The starting design is an 87-residue minibinder that lies against its target, a ligand-binding sensor domain-containing protein from Paucidesulfovibrio, mainly through helices 1 and 4.

Target: MKITDLASTETWEGLEKELHEKFGLNASVADEQGVRITSYANWGNELCPRVKGDPKGLSAICAVAGKHFTQYCTSEQSPLVDECDACLTKIAVPVLKDGQYLGCAGGCGVLMEGEEVETFMVAKSLDMDEKEVQRLAETVPVISREKADEIVTYLWKRLQELGADVPQA

Starting design: FTSLKDLQIRRAERMIFFVQEIIEEAERDGPPGWEERNARLRAIIARFEALKARIEGKSDEEMEGPEGKRAVAEFKEIIQDLKKILN

Predicted structure:
């Protein structure tokens, strides 16, 4: 069974749009190999498009986070709230059906309250002025730990509505 | 949620890797003075490694208190010294 057998690509794109509009995430849905199944892109901040749009930023930061999250979700089959190398929060919830891991849904591009974006390493990696990276970082939405829990809960609810298996409440 | 302990360890590891990449690039085709700069950068790596080891020796509960705050402050101090070398 594939993640696209559970719901259409259009339905998954709709979920990504919900997550972006409701929570400000750079939302994504990926298959069991960590490959995005959708082409939706709506940025919640001005920093992430600069990072991901530069091959060095994409390979050093965004792809590294993607691999880490895919490996965790595949092996543990449980949600992960963690950070990318720029110290922005990423959230992923596994998509499960009949004991099978189909992929993950979630998003990134927000900042946990009390944390700071790693602007120095980002600036050096992209050959950018650190003051410019700091200005872009100010556009990153801040979320509480409680909000991150709310996002995970929302994802479980929406996944259950799409026919995925979810933990008993 | 990843613990504060695990986050701080991973942040130190990222900085070690980041600095090692700079060292290796300079060894391939660095400007004059790269040997002295690399020696200073290796000292920075040693400081991050010592910080990582200290954090590894603490419990999650200890890292939620004053020890965790000290670790964050030291991490930032090492970053400032790194900036002086790389400026």
């Amino acid at each position: 069974m594939k993640i696209t057998d559970l719901a259409s690509t259009e339905t998954w794109e709709g979920l990504e749009k919900e997550l972006h509009e409701k929570f400000g995430l750079n939302a994504s849905v990926a298959d069991e190999q960590g490959v995005r199944i959708t082409s939706y892109a709506n940025w919640g901040n001005e920093l992430c498009p600069r990072v991901k749009g530069d091959p060095k930023g994409l390979s050093a930061i965004c792809a590294v986070a993607g691999k880490h999250f895919t490996q965790y979700c595949t092996s543990e089959q449980s949600p992960l709230v963690d950070e990318c190398d720029a110290c922005l929060t990423k959230i992923a919830v596994p998509v499960l059906k009949d004991g099978q891991y189909l992929g993950c849904a979630g998003g990134c591009g927000v900042l946990m309250e009390g944390e700071e974006v790693e602007t120095f390493m980002v600036a050096k990696s992209l050959d950018m002025d650190e003051k410019e990276v700091q200005r872009l970082a100010e556009t990153v939405p801040v979320i509480s730990r409680e909000k991150a829990d709310e996002i995970v809960t929302y994802l479980w609810k929406r996944l259950q509505e799409l026919g995925a298996d979810v933990p008993q409440a | 949620f990843t613990s504060l302990k695990d986050l701080q360890i991973r942040r130190a590891e990222r900085m070690i890797f980041f600095v090692q990449e700079i060292i290796e690039e300079a060894e391939r085709d660095g400007p004059p003075g790269w040997e002295e700069r690399n020696a200073r950068l290796r000292a920075i790596i040693a400081r991050f490694e010592a910080l990582k080891a200290r954090i590894e020796g603490k419990s999650d509960e200890e890292m939620e208190g004053p020890e965790g705050k000290r670790a964050v402050a030291e991490f930032k101090e090492i970053i400032q010294d790194l900036k002086k070398i790389l400026n």

On binder helix 1, R10, R11 and R14 form salt bridges with an acidic patch made of target D82, E83, D85 and E115, while F18 rests on target M121 and K124. Helix 4 gathers L82, K83 and L86 around target F120, and the binder's N-terminus lies beside target V81 and D82.

All structures and binding changes here are computed, and none has been confirmed by measurement. Each mutant is made from, and compared with, the best design so far, called the parent.

## R14Y

Binder R14 forms salt bridges with target E83 and D85 and hydrogen-bonds to the backbone of C84. The predicted bottom line on R14Y is far poorer binding, so the parent stays. The mutant cannot be placed reliably on the target. A rigid, neutral ring is probably a poor substitute for a flexible cation among these carboxylates.

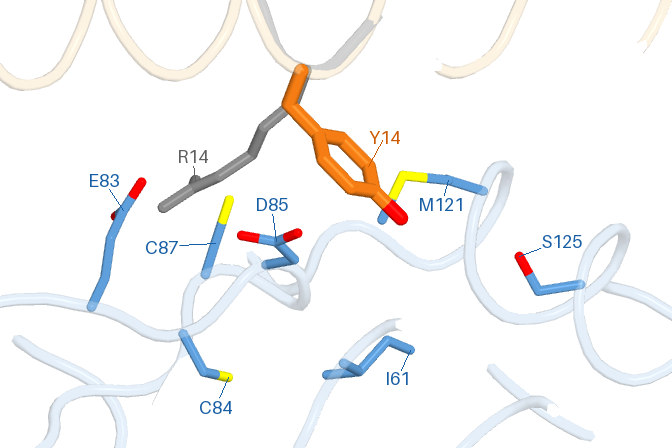
R14Y laid onto the parent's pose near target E83, C84 and D85, with the old side chain gray, the new one orange and target residues blue. Here and below, any dashes link polar atoms that lie close in one sampled model; the text goes by what most predictions agree on, which may be fewer bonds.

## I22Y

Binder I22, on helix 1, has no consistent contact with the target. My guess from the modelling is that I22Y strengthens binding, and it becomes the parent. Y22 only grazes target K124, but the backbone of binder L86 now hydrogen-bonds to that lysine, and binder T2 packs against target D82. The benefit may come from a subtle reseating of the binder.

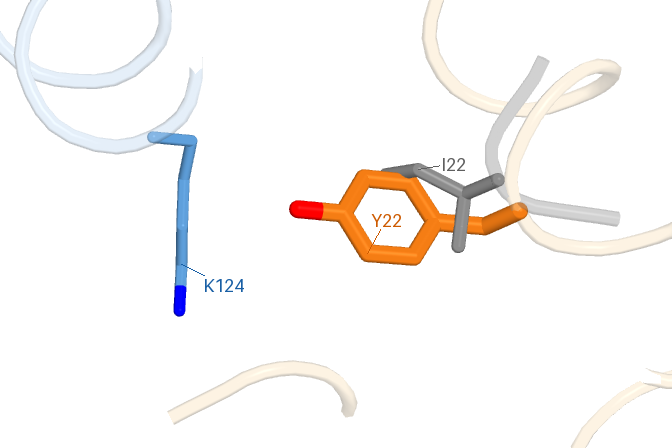
I22Y and target K124.

## R11P

Binder R11 bridges target E83 and E115 and lies against C87. With R11P, the binder is expected to hold the target far more loosely, and the mutation is dropped. No dependable pose emerges. Proline removes the charge and lacks the backbone NH that a helix needs, so both the salt bridges and helix 1 may suffer.

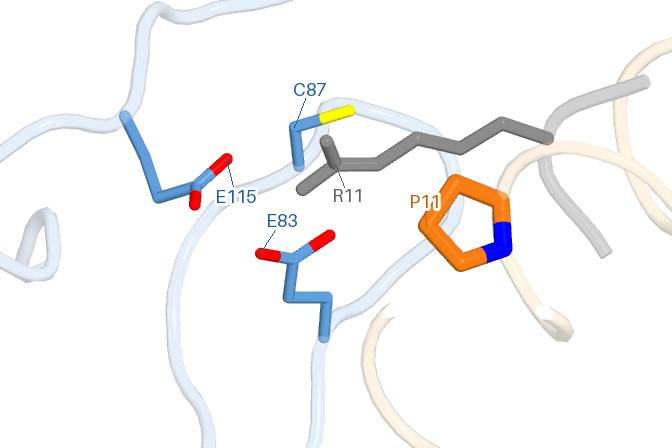
R11P with target E83, C87 and E115.

## F75I

Binder F75, on helix 4, just brushes target E118. Following F75I, the target is predicted to be bound worse than by the parent, which is kept. I75 makes no lasting target contact. So faint a contact hardly explains the result; perhaps a β-branched side chain suits this helix position less well than a ring.

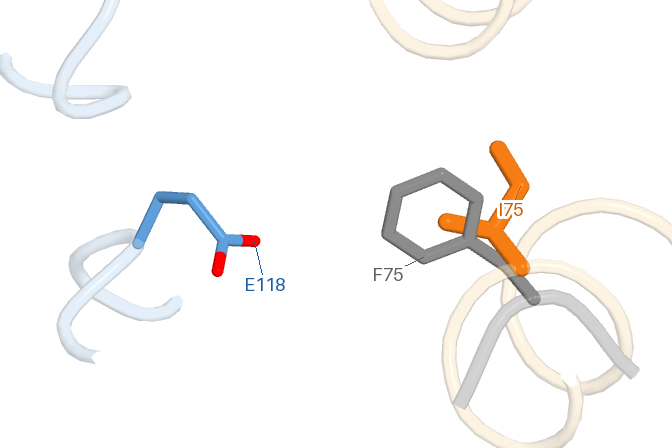
F75I and target E118.

## F18Y/Y22F/F75Y

In the parent, F18 packs against target M121 and K124, Y22 grazes K124, and F75 grazes E118. If F18Y/Y22F/F75Y goes ahead, the parent is computed to be much the better binder, so none of these is retained.

Y18 keeps only M121, F22 leans on K124, and Y75 hydrogen-bonds to E118. Elsewhere, binder T2 and R14 lose their packing on target D82 and E83, and binder L86 loses its backbone bond to K124. The interface seems to shift, though this mutant cannot tell us which mutation is responsible.

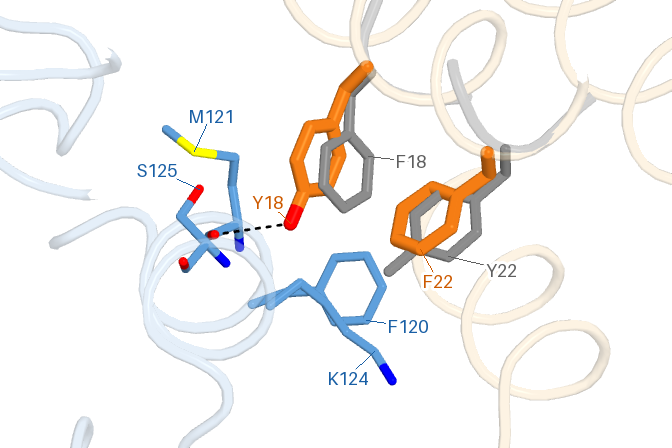
F18Y and Y22F with target F120, M121, K124 and S125.

## N87F

N87, the binder's last residue, hydrogen-bonds to target K124. The N87F mutant is predicted to bind less strongly than the parent and is set aside. F87 packs against target F120 and K124, and binder M15 reaches F120, but binder L86 loses both its F120 packing and its backbone bond to K124. The new ring seems to displace useful contacts.

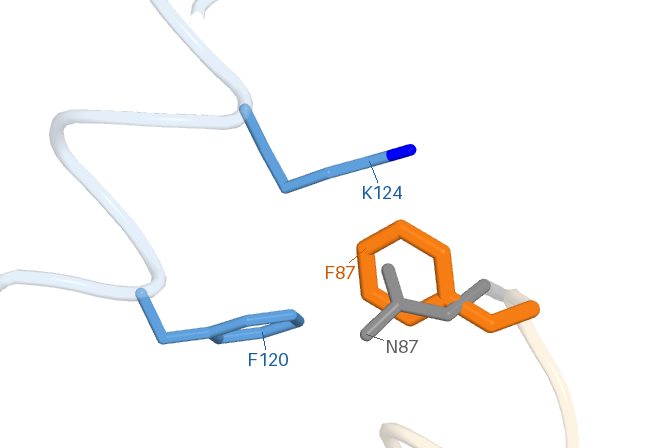
N87F with target F120 and K124.

## F18P/L82A/L86K

Binder F18 sits on target M121 and K124, while binder L82 and L86 cover target F120, with the L86 backbone also bonded to K124. The computed bottom line on F18P/L82A/L86K is poorer binding, and the parent stands.

All three new residues touch F120. P18 also meets M121 and K124, and K86 forms a salt bridge with target E130. Binder R14 and M15 gain packing nearby, but T2 loses its backbone bond to target V81 and its packing on D82, and R14 stops packing on E83. A helix strained by proline or thinner hydrophobic cover could be the cost, but the effects cannot be separated.

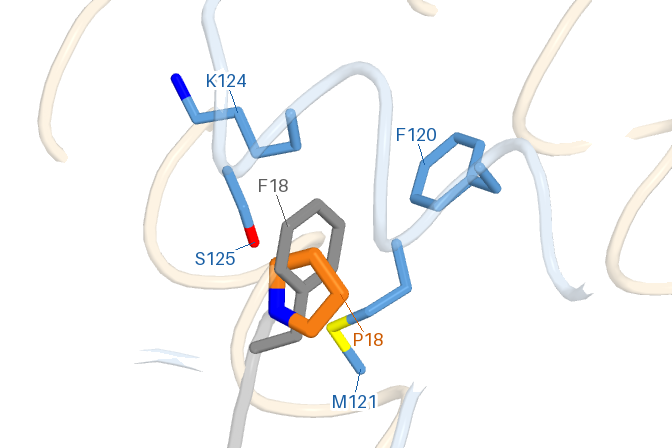
F18P with target F120, M121, K124 and S125.

## R11Q

Binder R11 pairs with target E83 and E115 and rests on C87. My guess from the prediction is that R11Q greatly weakens binding, so arginine stays. Again there is no trustworthy pose. Glutamine is comfortable in a helix, which makes this more informative than the proline mutant: losing arginine's charge and reach appears to be damaging enough.

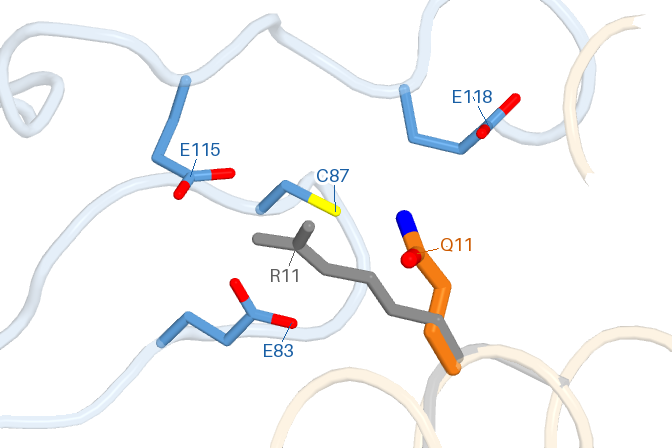
R11Q laid onto the parent's pose near target E83, C87, E115 and E118.

## F1Y

In this parent, binder F1 lies against target V81, M112, R145, A148 and D149. With F1Y, the binder is modelled as holding the target more loosely, and the mutation is not kept. Y1 retains only V81 and R145. The added hydroxyl may make the ring awkward to accommodate, although the lost contacts need not be the cause.

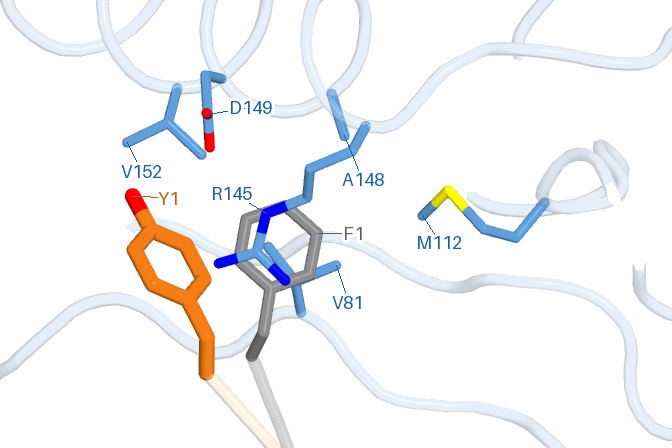
F1Y with target V81, M112, R145, A148 and D149.

## T2V/F75H/I79V

Binder T2 makes a backbone hydrogen bond with target V81 and both bonds to and packs against D82. Binder F75 and I79 lightly touch target E118 and F120, respectively. Following T2V/F75H/I79V, the target is expected to be bound better, and all three mutations enter the parent.

V2 keeps only the packing on D82, H75 has no steady partner, and V79 still skims F120. These contacts do not explain the gain, and no single mutation can be given the credit.

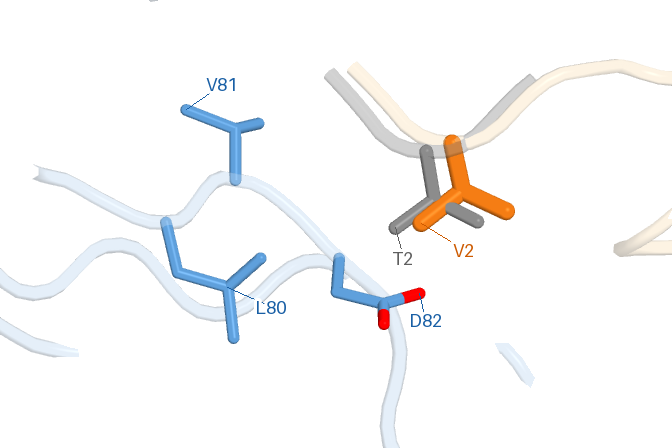
T2V with target L80, V81 and D82.

## F18Y

Binder F18 now nestles against target F120, M121 and K124. If F18Y goes ahead, the parent is predicted to be by far the better binder, so phenylalanine remains.

Y18 gains a hydrogen bond to the backbone of target S125 but leaves F120. Binder R14 loses its packing on target E83, and binder L86 its bond to K124, just as in F18Y/Y22F/F75Y. Accommodating the hydroxyl probably pulls the binder out of position, and F18Y alone could account for that earlier result.

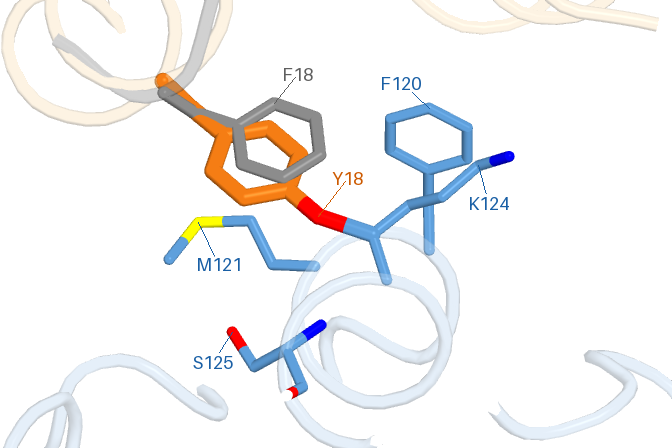
F18Y with target F120, M121, K124 and S125.

## V72K

Binder V72, on helix 4, makes no regular contact with the target. The V72K mutant is computed to bind about as strongly as the parent and is not adopted. K72 forms a salt bridge with target E115 and a hydrogen bond to the G114 backbone. These bonds may only just repay the cost of desolvating and ordering a flexible lysine.

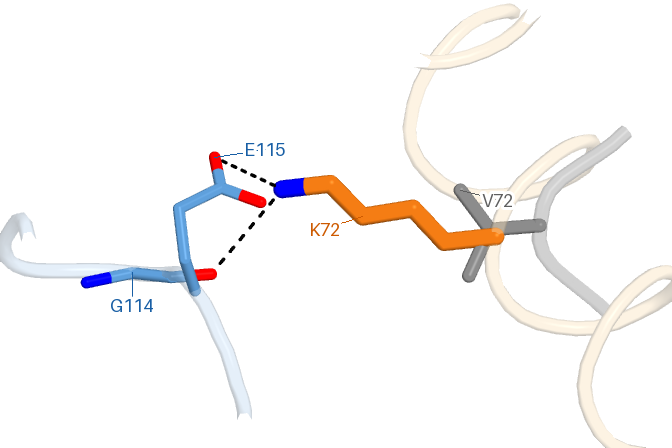
V72K with target G114 and E115.

## K76R

Binder K76 forms a salt bridge with target E116. The predicted bottom line on K76R is binding essentially unaffected, and lysine stays. R76 makes the same salt bridge, suggesting that either cation serves here.

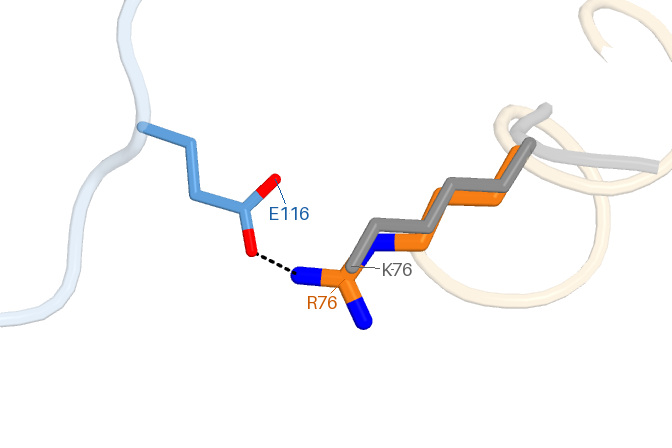
K76R and target E116.

## M15V

Binder M15, on helix 1, has glancing contacts with target E118 and M121. My guess from the model is that M15V leaves binding about unchanged, so the parent is retained. V15 packs against M121, while binder R11 loses contact with target C87 and binder L86 loses its bond to K124. The gain and losses may roughly cancel.

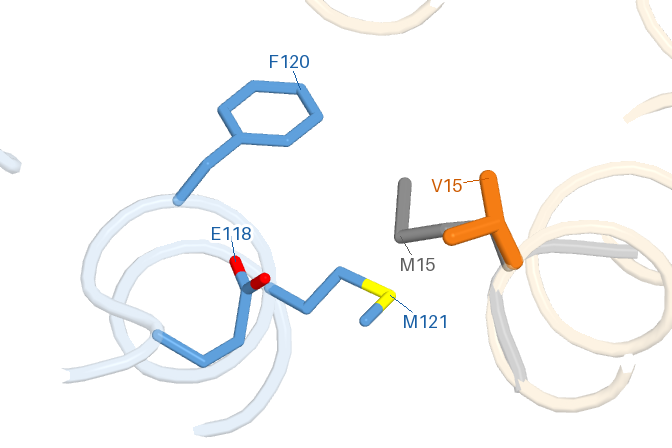
M15V with target E118, F120 and M121.

## V2M/R11T/K76G

Binder V2 rests on target D82, R11 engages target E83, E115 and C87, and K76 pairs with target E116. With V2M/R11T/K76G, the binder is expected to hold the target far more loosely, and the set is discarded.

M2 keeps D82 and adds a backbone hydrogen bond to target R145. Binder R14 bonds to the target E83 backbone, and binder M15 and H75 engage E118. However, T11 only skims the acidic patch and G76 has no stable contact. Given the other position 11 mutants, losing arginine is the likeliest cause, though glycine may also loosen helix 4.

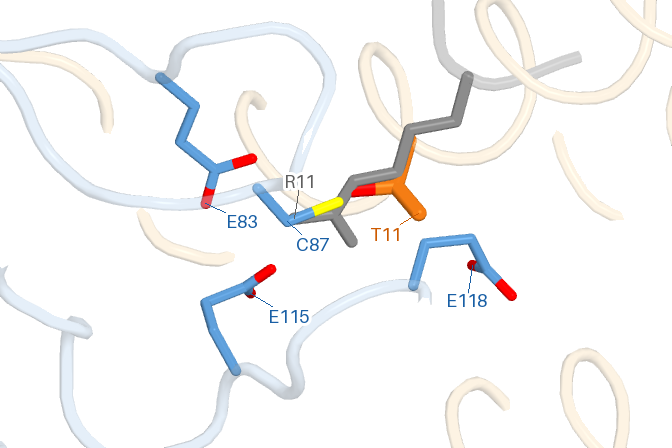
R11T with target E83, C87, E115 and E118.

## F1S

Binder F1 packs against target V81, R145, A148 and D149. Following F1S, the target is predicted to be bound better, and this mutant becomes the parent. S1 only brushes V81 and R145, so added contact is not the explanation. Read alongside F1Y, this suggests that the ring's packing is dispensable and that a small polar residue may let the terminus settle more easily.

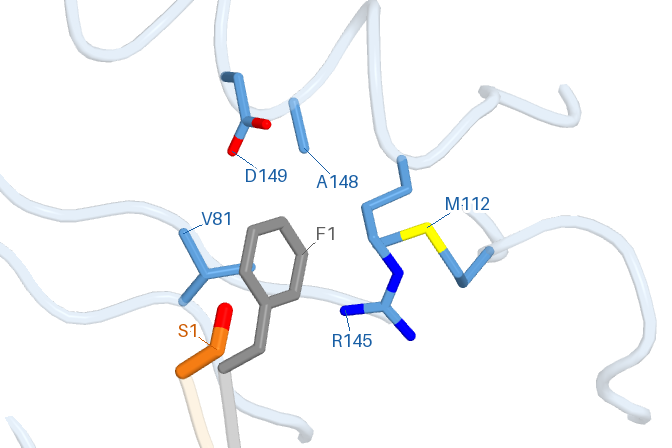
F1S with target V81, R145, A148 and D149.

## R14S

Binder R14 packs against target E83 and D85 and forms salt bridges with both. If R14S goes ahead, the parent is computed to be the better binder, so arginine is kept. S14 manages only a hydrogen bond to D85. Serine and tyrosine both remove the charge, but serine's small size may explain why it still yields a pose.

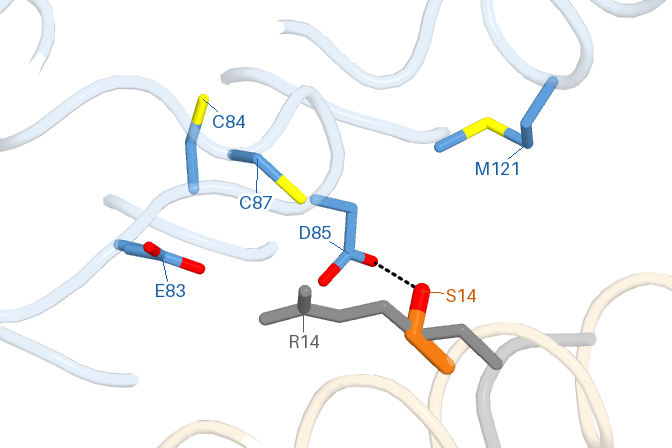
R14S with target E83, C84 and D85.

## The final design

The best design overall carries F1S/T2V/I22Y/F75H/I79V. It is predicted to bind far better than the start, with a confidently modelled interface.

Final design: SVSLKDLQIRRAERMIFFVQEYIEEAERDGPPGWEERNARLRAIIARFEALKARIEGKSDEEMEGPEGKRAVAEHKEIVQDLKKILN

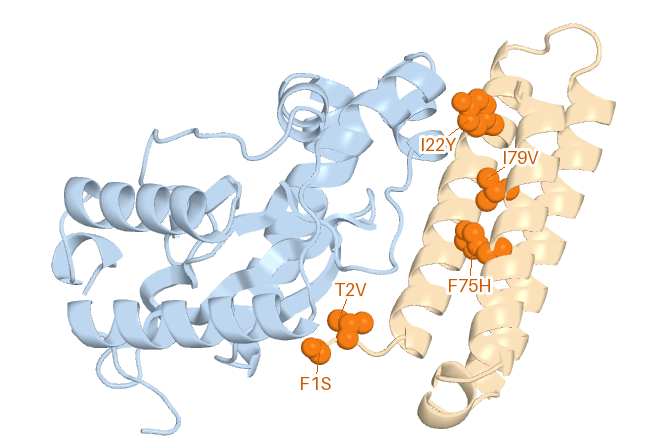
The final complex, with the target pale blue, the binder pale orange and side chains that differ from the start shown as orange spheres.

## What this target wants

The predictions favor long cations facing the target's acidic patch: binder R11 for target E83 and E115, and binder R14 for target E83 and D85. Every mutant replacing either arginine fares worse. Binder R10 pairs with target D82, though it was never varied. At binder position 76, lysine or arginine serves target E116 about equally.

Around target F120, M121 and K124, the predictions favor hydrophobic packing, with phenylalanine at binder position 18 and no hydroxyl on its ring. Leucines at 82 and 86 complete this patch, although they were changed only in combination. Binder K83 reaches target E130, while N87 bonds to target K124 and does better than phenylalanine.

The predicted gains come at the margins, from serine at binder position 1, tyrosine at 22 and T2V/F75H/I79V as a set. The models argue against neutral replacements at 11 and 14, tyrosine at 1 or 18, isoleucine at 75 and phenylalanine at 87. They also caution against trusting a new hydrogen bond or salt bridge without checking what it costs the rest of the interface.